# Reading an antibody interface on Cas1

The target was the CRISPR-associated endonuclease Cas1 from Bacillota, possibly just one domain of it: MRKLLNTLYVTMPDAYLARDGENILIKTENEIRFRIPVHNLEGIVCFGFAGASPGLMHLCCERGVALSIRDRFTIICN

The starting design was an antibody Fv: VH: QVQLVQSGAEVKKPGASVKVSCKASGYTFTDNYLHWVRQAPGQRLEWMGWIFLGSGLKKYSQKFQGRVTITRDTSASTAYMELSSLRSEDTAVYYCAGFFVDGGTRTLKDYWGQGTLVTVSS VL: DIQMTQSPSTLSASVGDRVTITCRASQSVDYDLAWYQQKPGKAPKLLIYDATYLQSGVPSRFSGSGSGTEFTLTISSLQPDDFATYYCQQHYLGRPTFGQGTKVEIK

The two are predicted to dock like this:
């Protein structure tokens, strides 16, 4: 997982995305945990994906963070 | 306004399959998840699986793995849940459901289909 | 799967009462917990998501608290519209499971 030019790249195949206040939590079944501040983030690109919580979806919408899965789609506020 | 409209009630015999549809409108279909949840009479809700409607990426409940297939047709803005090898204990109301974040008001809301009764009887 | 246990299973209360429903998870689910209200013949309705966030349009008398393995839904002053069945649902790692429900009945 790495940040490049305000975009977070998530490569873990079972990554679940959740919210903790103003942070994005990235969690896996083997107990890997990353807490990433949403500050200045423009996007998240997932190459592996196990879901996103309602709170994470709301946070991304509030902060204008685009969520793309396998480079095909962006979850944006409608 | 977001709306999920499901196919009508079905009566099936043991061993058959059922395919329930859920047509979505009022949002960008491919930007969203859809869950399938069932409720047998007088029982708790049971999650069956979800599908990310854009990519077709999906996850199934362990209980239903091997019997459930969740699919979508993006050109029809419709999702499907198929349950095979039906038994009497599969008699339940089946729901599709999802979340939507309104960009104008920045609020999250859940949306549910009206439910589809599937009755399995000999 | 993560087992969710609610208590009580049935609760009798009067309008104006403070109502507390608890939900226990078989393992930690962090804050990944939702509360739903369901009335007979209708689909469930989300009240609380991510343990503590009130959904838009839900009255402020509803609140959620807890984390890890123990969670509480509170109705500060029960209203006639609140007689229903309530379910907790964990969504940890994208594999939701529901509690068995708590029916809130008029005393």
């Amino acid at each position: 997982m790495r940040k490049l030019l305000n975009t977070l790249y998530v490569t873990m195949p079972d990554a679940y995305l959740a919210r903790d206040g103003e942070n994005i939590l990235i969690k896996t079944e083997n107990e890997i945990r990353f807490r990433i501040p949403v500050h200045n983030l423009e996007g998240i690109v997932c190459f592996g994906f196990a879901g996103a919580s309602p709170g994470l979806m709301h946070l991304c919408c509030e902060r204008g963070v685009a969520l793309s899965i396998r480079d095909r789609f962006t979850i944006i506020c409608n | 306004q977001v709306q999920l409209v499901q196919s009508g009630a079905e009566v099936k015999k043991p061993g058959a399959s059922v395919k329930v549809s859920c047509k979505a409108s009022g949002y960008t279909f491919t930007d969203n998840y859809l869950h399938w949840v069932r409720q047998a009479p007088g029982q708790r809700l049971e999650w069956m699986g979800w599908i990310f409607l854009g990519s077709g990426l999906k996850k199934y409940s362990q209980k239903f793995q091997g019997r459930v297939t969740i699919t979508r047709d993006t050109s029809a803005s419709t999702a499907y849940m198929e349950l095979s090898s039906l038994r009497s204990e599969d008699t339940a109301v089946y729901y599709c459901a999802g979340f939507f974040v309104d960009g104008g008001t920045r609020t999250l809301k859940d949306y549910w289909g009206q439910g589809t009764l599937v009755t399995v009887s000999s | 799967d993560i087992q969710m246990t609610q208590s009580p299973s049935t609760l009798s209360a009067s309008v104006g009462d403070r109502v507390t429903i608890t939900c226990r998870a078989s393992q930690s689910v962090d804050y990944d917990l939702a509360w739903y209200q369901q009335k007979p013949g209708k689909a469930p309705k989300l009240l609380i998501y991510d343990a503590t966030y009130l959904q838009s349009g839900v009255p402020s008398r509803f609140s959620g608290s807890g984390s890890g393995t123990e969670f509480t839904l509170t109705i500060s002053s029960l209203q006639p519209d609140d007689f229903a069945t309530y379910y907790c649902q964990q969504h940890y790692l994208g594999r939701p499971t529901f509690g068995q429900g708590t029916k809130v009945e008029i005393k």

The site included a helix spanning P54 to E62, strands bearing Y16, R19, K27, R33, I69 and F73, and loops around F49 and from I75 to N78. Antibody residues are always marked heavy or light and numbered sequentially along each chain; unmarked residues belong to the target.

Every structure and binding outcome here was computed, with no affinity measurement behind it. Each trial modified the working design, the best so far, and was compared with it.

## Loops around the rim

The first trial changed Y to F at heavy position 33 and L to S at light position 93, and was predicted to weaken binding greatly. Heavy Y33 had hydrogen-bonded to the A52 backbone, which phenylalanine cannot do, and light L93 had rested against Y16 and K27 through E29. The variant could not be placed reliably, so neither loss could be singled out.

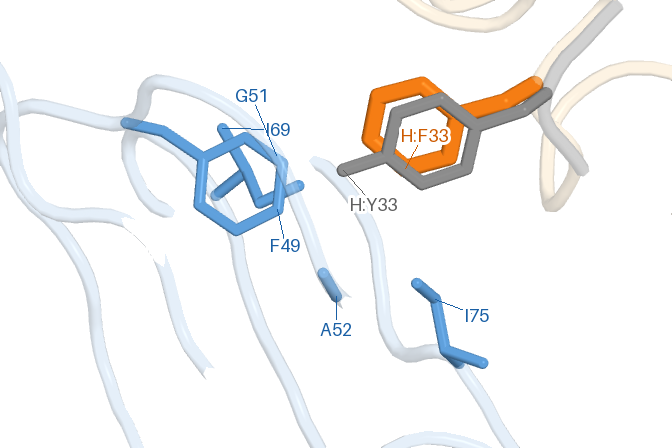
Heavy Y33F laid onto the earlier pose near F49, A52 and I75, with the old side chain gray, the new one orange and target residues blue. Only one of the repeated predictions is pictured each time, with dashes for its possible hydrogen bonds; the text goes by what most predictions agree on, which may be fewer bonds.

Next came T to K at heavy 28, F to I at heavy 100 and D to H at light 32, together predicted to be very damaging. The heavy positions had touched N78, while light D32 had formed a salt bridge with K27. Histidine lacks that negative charge, a plausible cost, although the new binding arrangement was uncertain.

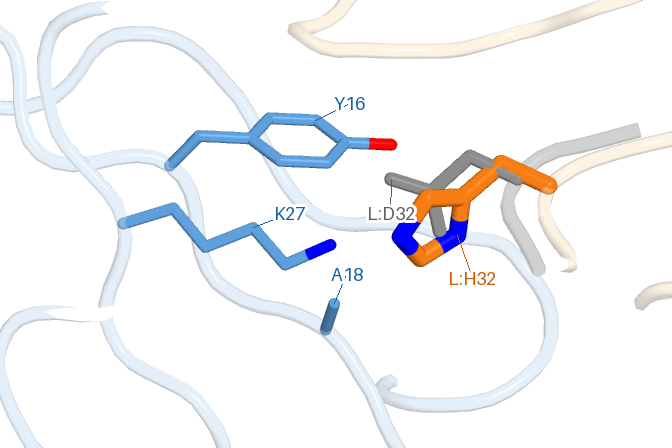
Light D32H near Y16, A18 and K27.

D to H at light 32 returned with G to Y at heavy 104 and T to F at heavy 107, and the prediction was much weaker binding. The heavy residues had only grazed N78 and H58, respectively. With no dependable model, suspicion fell on the shared loss of the K27 salt bridge, though the added rings might also have crowded CDR-H3.

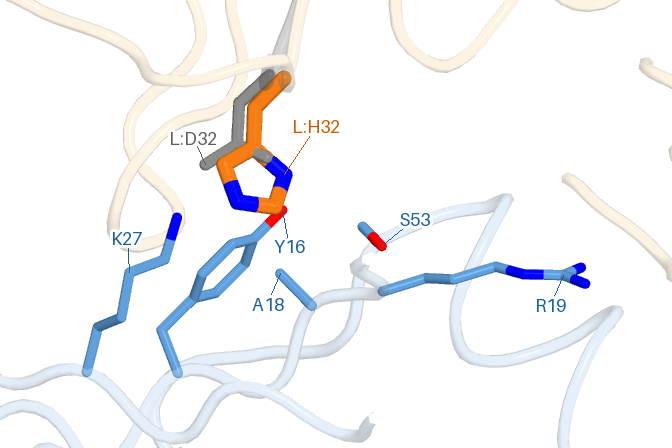
Light D32H laid onto the earlier pose near Y16, R19 and K27.

## The helix and neighboring strands

Changing R to E at heavy 106 and Y to W at light 53 was predicted to be tolerated, and the working design stayed. Heavy 106 kept its hydrogen bond to H58 despite the charge reversal, since that bond used its backbone, and it now touched E62. Light W53 lay against R19 as tyrosine had. Light H91 gained contact with P54, while light D50 lost its bond to S53.

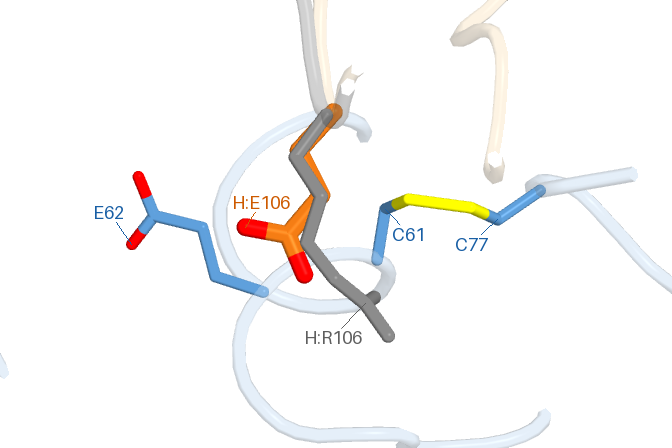
Heavy R106E near C61, E62 and C77.

A trial combining N to Q at heavy 32, Y to R at heavy 33 and D to N at light 30 was predicted to weaken binding sharply. Heavy N32 had skimmed N78, heavy Y33 had bonded to A52, and light D30 had paired with K27 and R33. Asparagine keeps aspartate's shape without its charge, so lost attraction was one possible cause, but no trustworthy complex emerged.

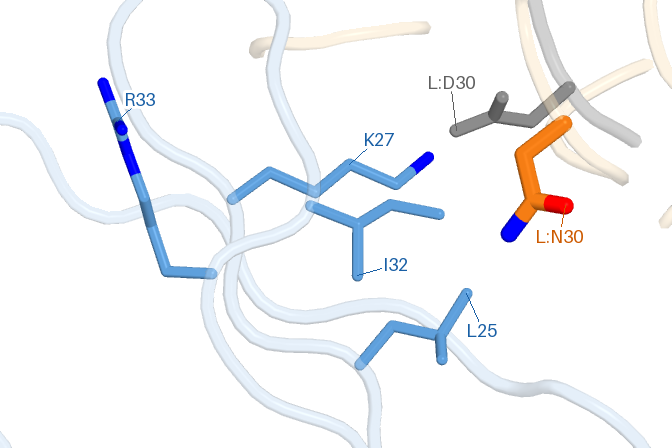
Light D30N near K27 and R33.

With L to I at heavy 108, Y to H at light 49 and L to F at light 93, binding was predicted to weaken. Heavy I108 added M57 and H58 to its P54 contact, and light H49 hydrogen-bonded to H58. However, light F93 left Y16, K27 and T28 for E29 and N30. Light D30 lost its salt bridges and heavy R106 its backbone bond, which may have outweighed the gains.

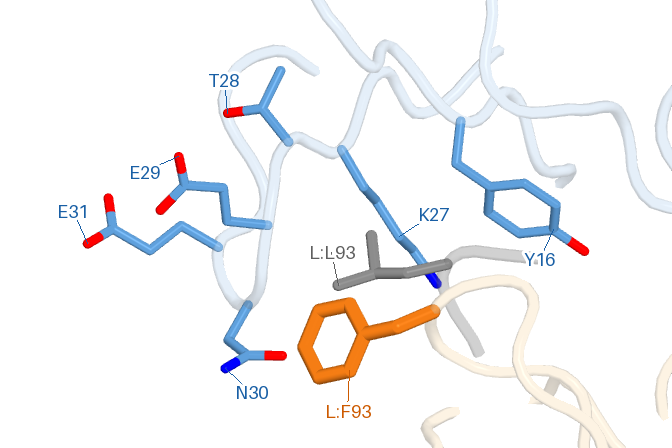
Light L93F near Y16, K27, E29 and N30.

## The stretch from I69 to N78

The following trial changed F to H at heavy 52 and R to A at heavy 106. It was predicted to strengthen binding and became the working design. Heavy H52 stayed against I69, F73 and I75 while adding a hydrogen bond to the T74 backbone: histidine offers both a flat ring and polar nitrogens. Heavy A106 retained the backbone bond to H58 and touched E62. Elsewhere, heavy D31 bonded to T74, heavy Y33 reached M57 and heavy W50 reached F49.

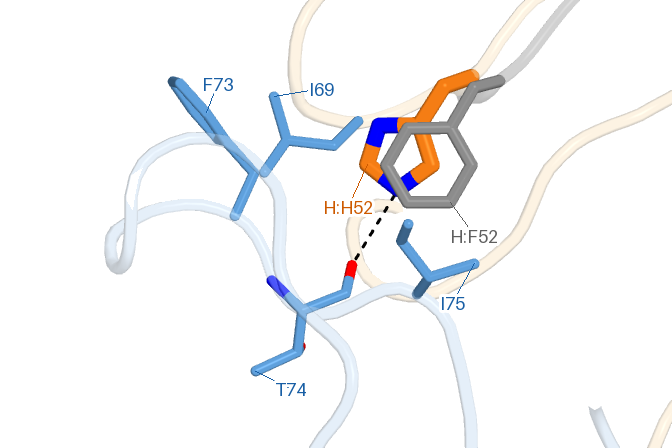
Heavy F52H near I69, F73, T74 and I75.

D to Y at heavy 31, with D to E at heavy 102, was predicted to be tolerated but was not retained. Heavy Y31 traded the hydrogen bond with T74 for packing, apparently an even exchange. Heavy 102 remained at the fringe of C61 and N78.

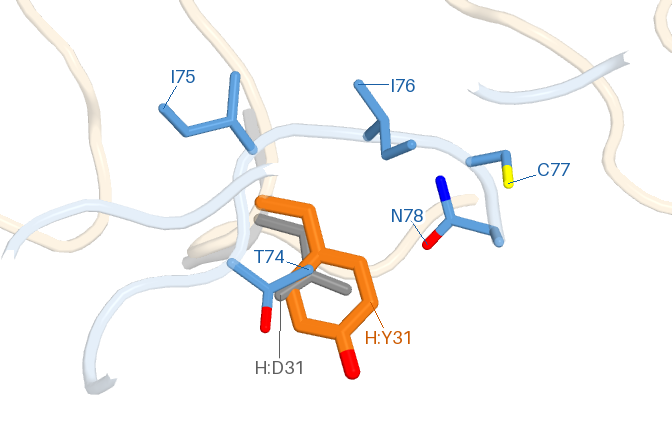
Heavy D31Y near T74, I76 and N78.

D to F at heavy 31, Y to V at heavy 33 and P to L at light 96 were together predicted to be advantageous, and were carried forward. Heavy F31 gave up the hydrogen bond and lay across T74 and N78. Heavy V33 abandoned A52 and M57 and merely brushed F49, so the A52 bond was dispensable, at least here. Light 96 had no lasting target contact before or after. The wider reach of heavy F31 may have helped, but the contacts did not fully explain the gain.

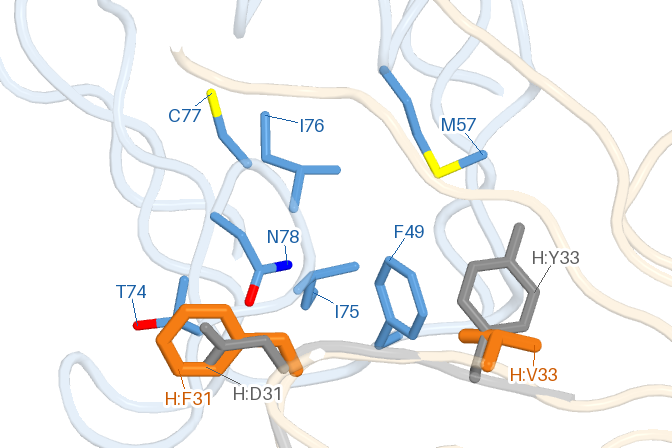
Heavy D31F and Y33V near F49, M57, T74 and N78.

## CDR-H2 and the light-chain face

Much weaker binding was predicted for G to Y at heavy 54 with Y to Q at light 53. Heavy 54 went from grazing F73 to leaning on R72. Light Y53 had packed against and hydrogen-bonded to R19, whereas glutamine held no stable contact, and light D50 lost its S53 bond and G55 packing. Since tryptophan had been tolerated at light 53, R19 may favor an aromatic partner.

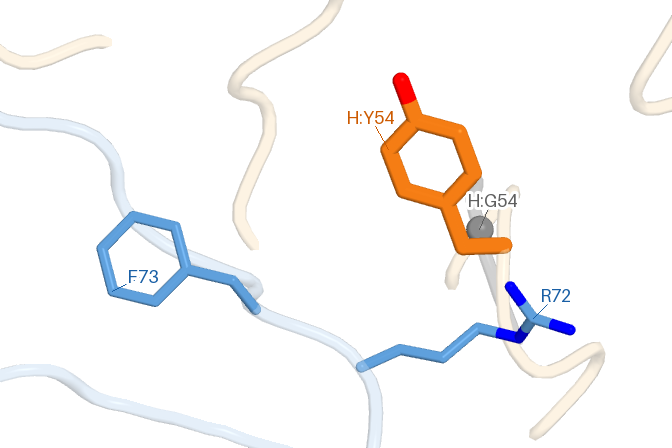
Heavy G54Y near R72 and F73.

The next mutations, N to V at heavy 32, Y to N at light 53 and L to E at light 93, were predicted to be highly damaging. Heavy N32 had been marginal, but the others removed the ring beside R19 and put an acid where leucine had met K27, T28 and E29. Repulsion from E29 was conceivable, though the variant's placement was unreliable.

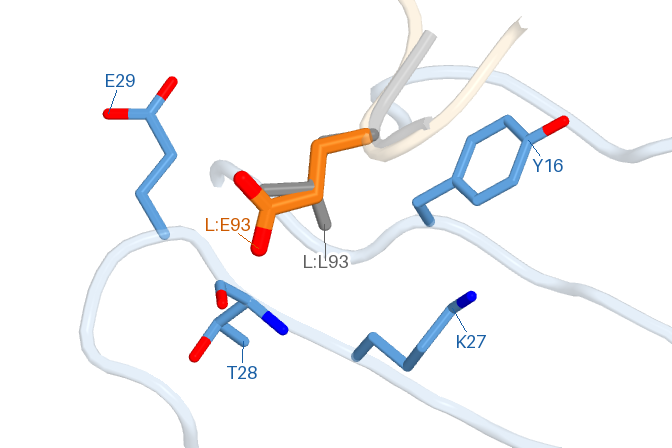
Light L93E laid onto the earlier pose near K27, T28 and E29.

G to D at heavy 54, D to N at light 30 and Y to W at light 49 were predicted to weaken binding severely. These introduced charge near F73, removed the charge facing K27 and R33, and enlarged a framework ring lying against P54 and G55. Without a credible model, their effects could not be separated.

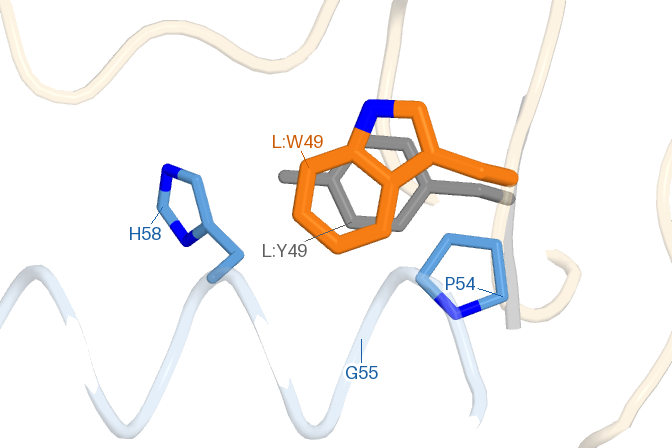
Light Y49W near P54, G55 and H58.

Pairing N to H at heavy 32 with D to S at light 30 also brought a large predicted weakening. Heavy H32 remained peripheral. Light S30 managed a hydrogen bond to K27, but the salt bridges vanished, as did light Y92's bond to R33 and heavy L108's contact with P54. New contacts, including heavy V101 with H58 and C77, apparently could not compensate.

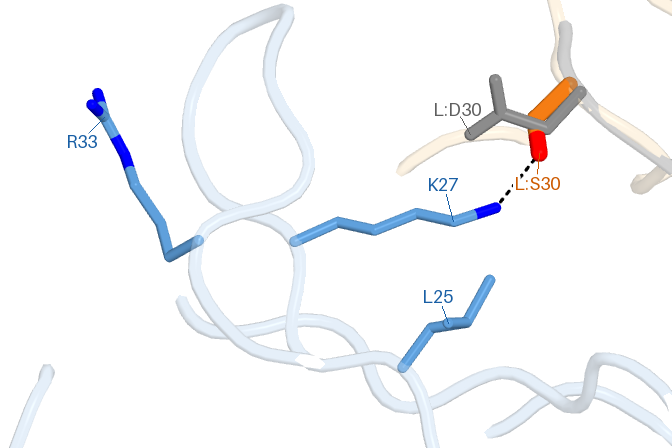
Light D30S near K27 and R33.

## CDR-H3 and the center of the site

V to W at heavy 101 and G to K at heavy 103 were predicted to strengthen binding, and both entered the working design. Valine had touched M57 and C61; the broad tryptophan ring spanned H58, C61, E62 and C77. Heavy 103 went from faint contact to none that persisted, making tryptophan the likelier contributor. Heavy L108 gained M57 and I76, and heavy F31 formed a backbone-to-backbone hydrogen bond with I76, although heavy A106 lost its bond to H58.

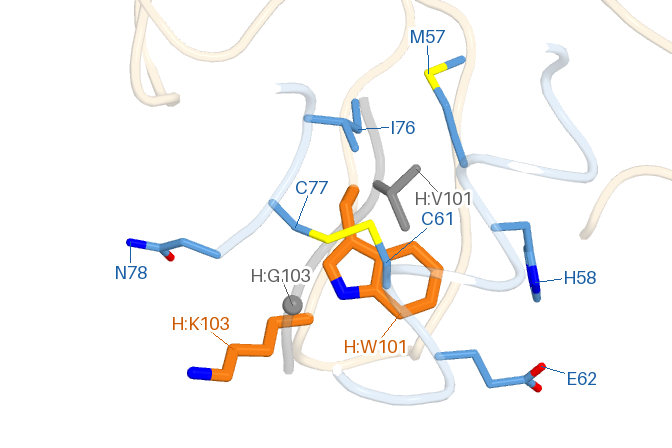
Heavy V101W and G103K near H58, C61, E62 and C77.

F to L at heavy 99 with D to E at light 50 was predicted to be very damaging. Local contacts did not explain this: heavy L99 still met P54 and M57, and light E50 still bonded to S53 and the G55 backbone. Farther away, despite some new packing, heavy F31 and heavy H52 lost their bonds to the I76 and T74 backbones, suggesting a shift in how the antibody sat.

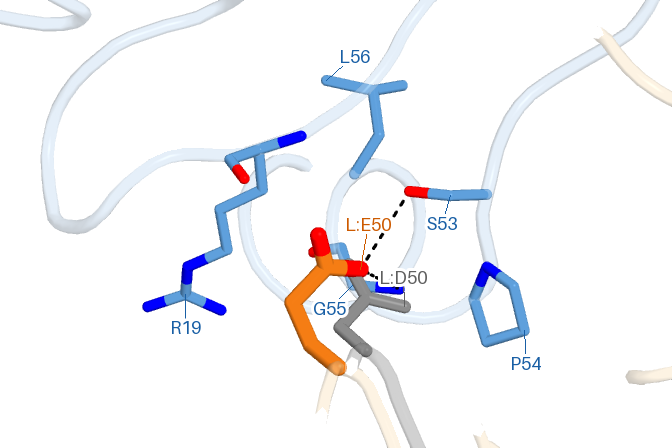
Light D50E near S53, P54 and G55.

Changing D to Y at light 30, H to I at light 91 and L to Q at light 93 was predicted to weaken binding greatly. This removed the acid facing K27 and R33, the histidine side chain that bonded to Y16, and the leucine beside T28 and E29. Any of these could have mattered, as the resulting complex was uncertain.

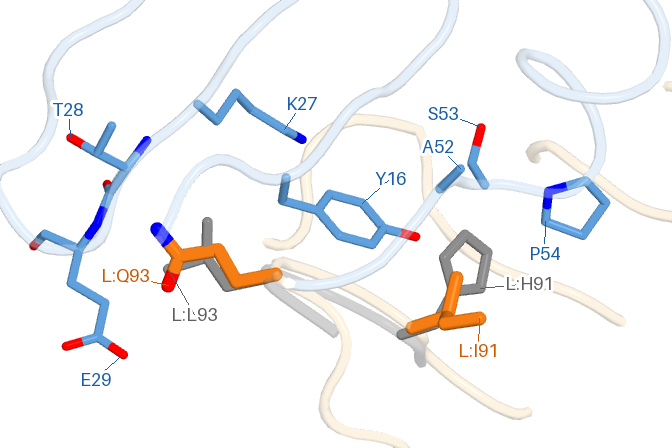
Light L93Q and H91I laid onto the earlier pose near Y16, K27, E29 and S53.

## What the site asked of a binder

The best design carried heavy F31, V33, H52, W101, K103 and A106, plus light L96. It had a confidently modelled interface and was predicted to bind far more strongly than the start.

Its sequence was: VH: QVQLVQSGAEVKKPGASVKVSCKASGYTFTFNVLHWVRQAPGQRLEWMGWIHLGSGLKKYSQKFQGRVTITRDTSASTAYMELSSLRSEDTAVYYCAGFFWDKGTATLKDYWGQGTLVTVSS VL: DIQMTQSPSTLSASVGDRVTITCRASQSVDYDLAWYQQKPGKAPKLLIYDATYLQSGVPSRFSGSGSGTEFTLTISSLQPDDFATYYCQQHYLGRLTFGQGTKVEIK

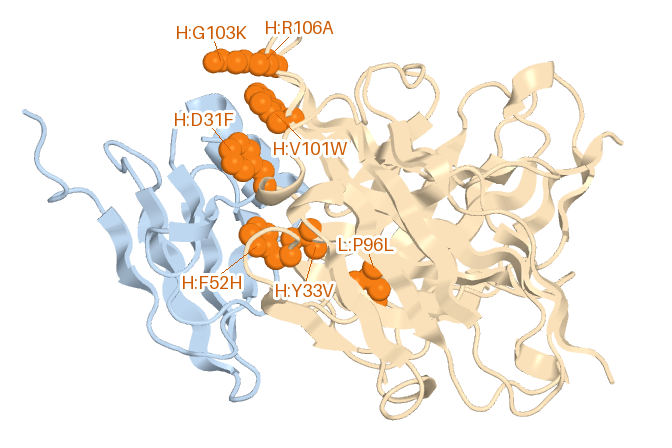
The final complex, with the target pale blue, the binder pale orange and side chains that differ from the start as orange spheres.

On the heavy chain, the predictions favored rings and nonpolar surface: heavy W101 between the helix and C77, heavy F99 and L108 against P54 and M57, and heavy W50 and L57 on F49. Heavy H52 and F31 combined packing with hydrogen bonds to the target backbone at T74 and I76.

On the light chain, they favored keeping acids at positions 30 and 32 opposite K27 and R33, aromatics at 49, 53 and 92, and leucine at 93. Light D50 and H91 supplied hydrogen bonds around S53, G55 and Y16.

Mutations were always tested in groups, so these preferences remained inferences. The predictions argued most consistently against removing the charge at light 30 or 32, replacing light L93, or giving up the ring beside R19.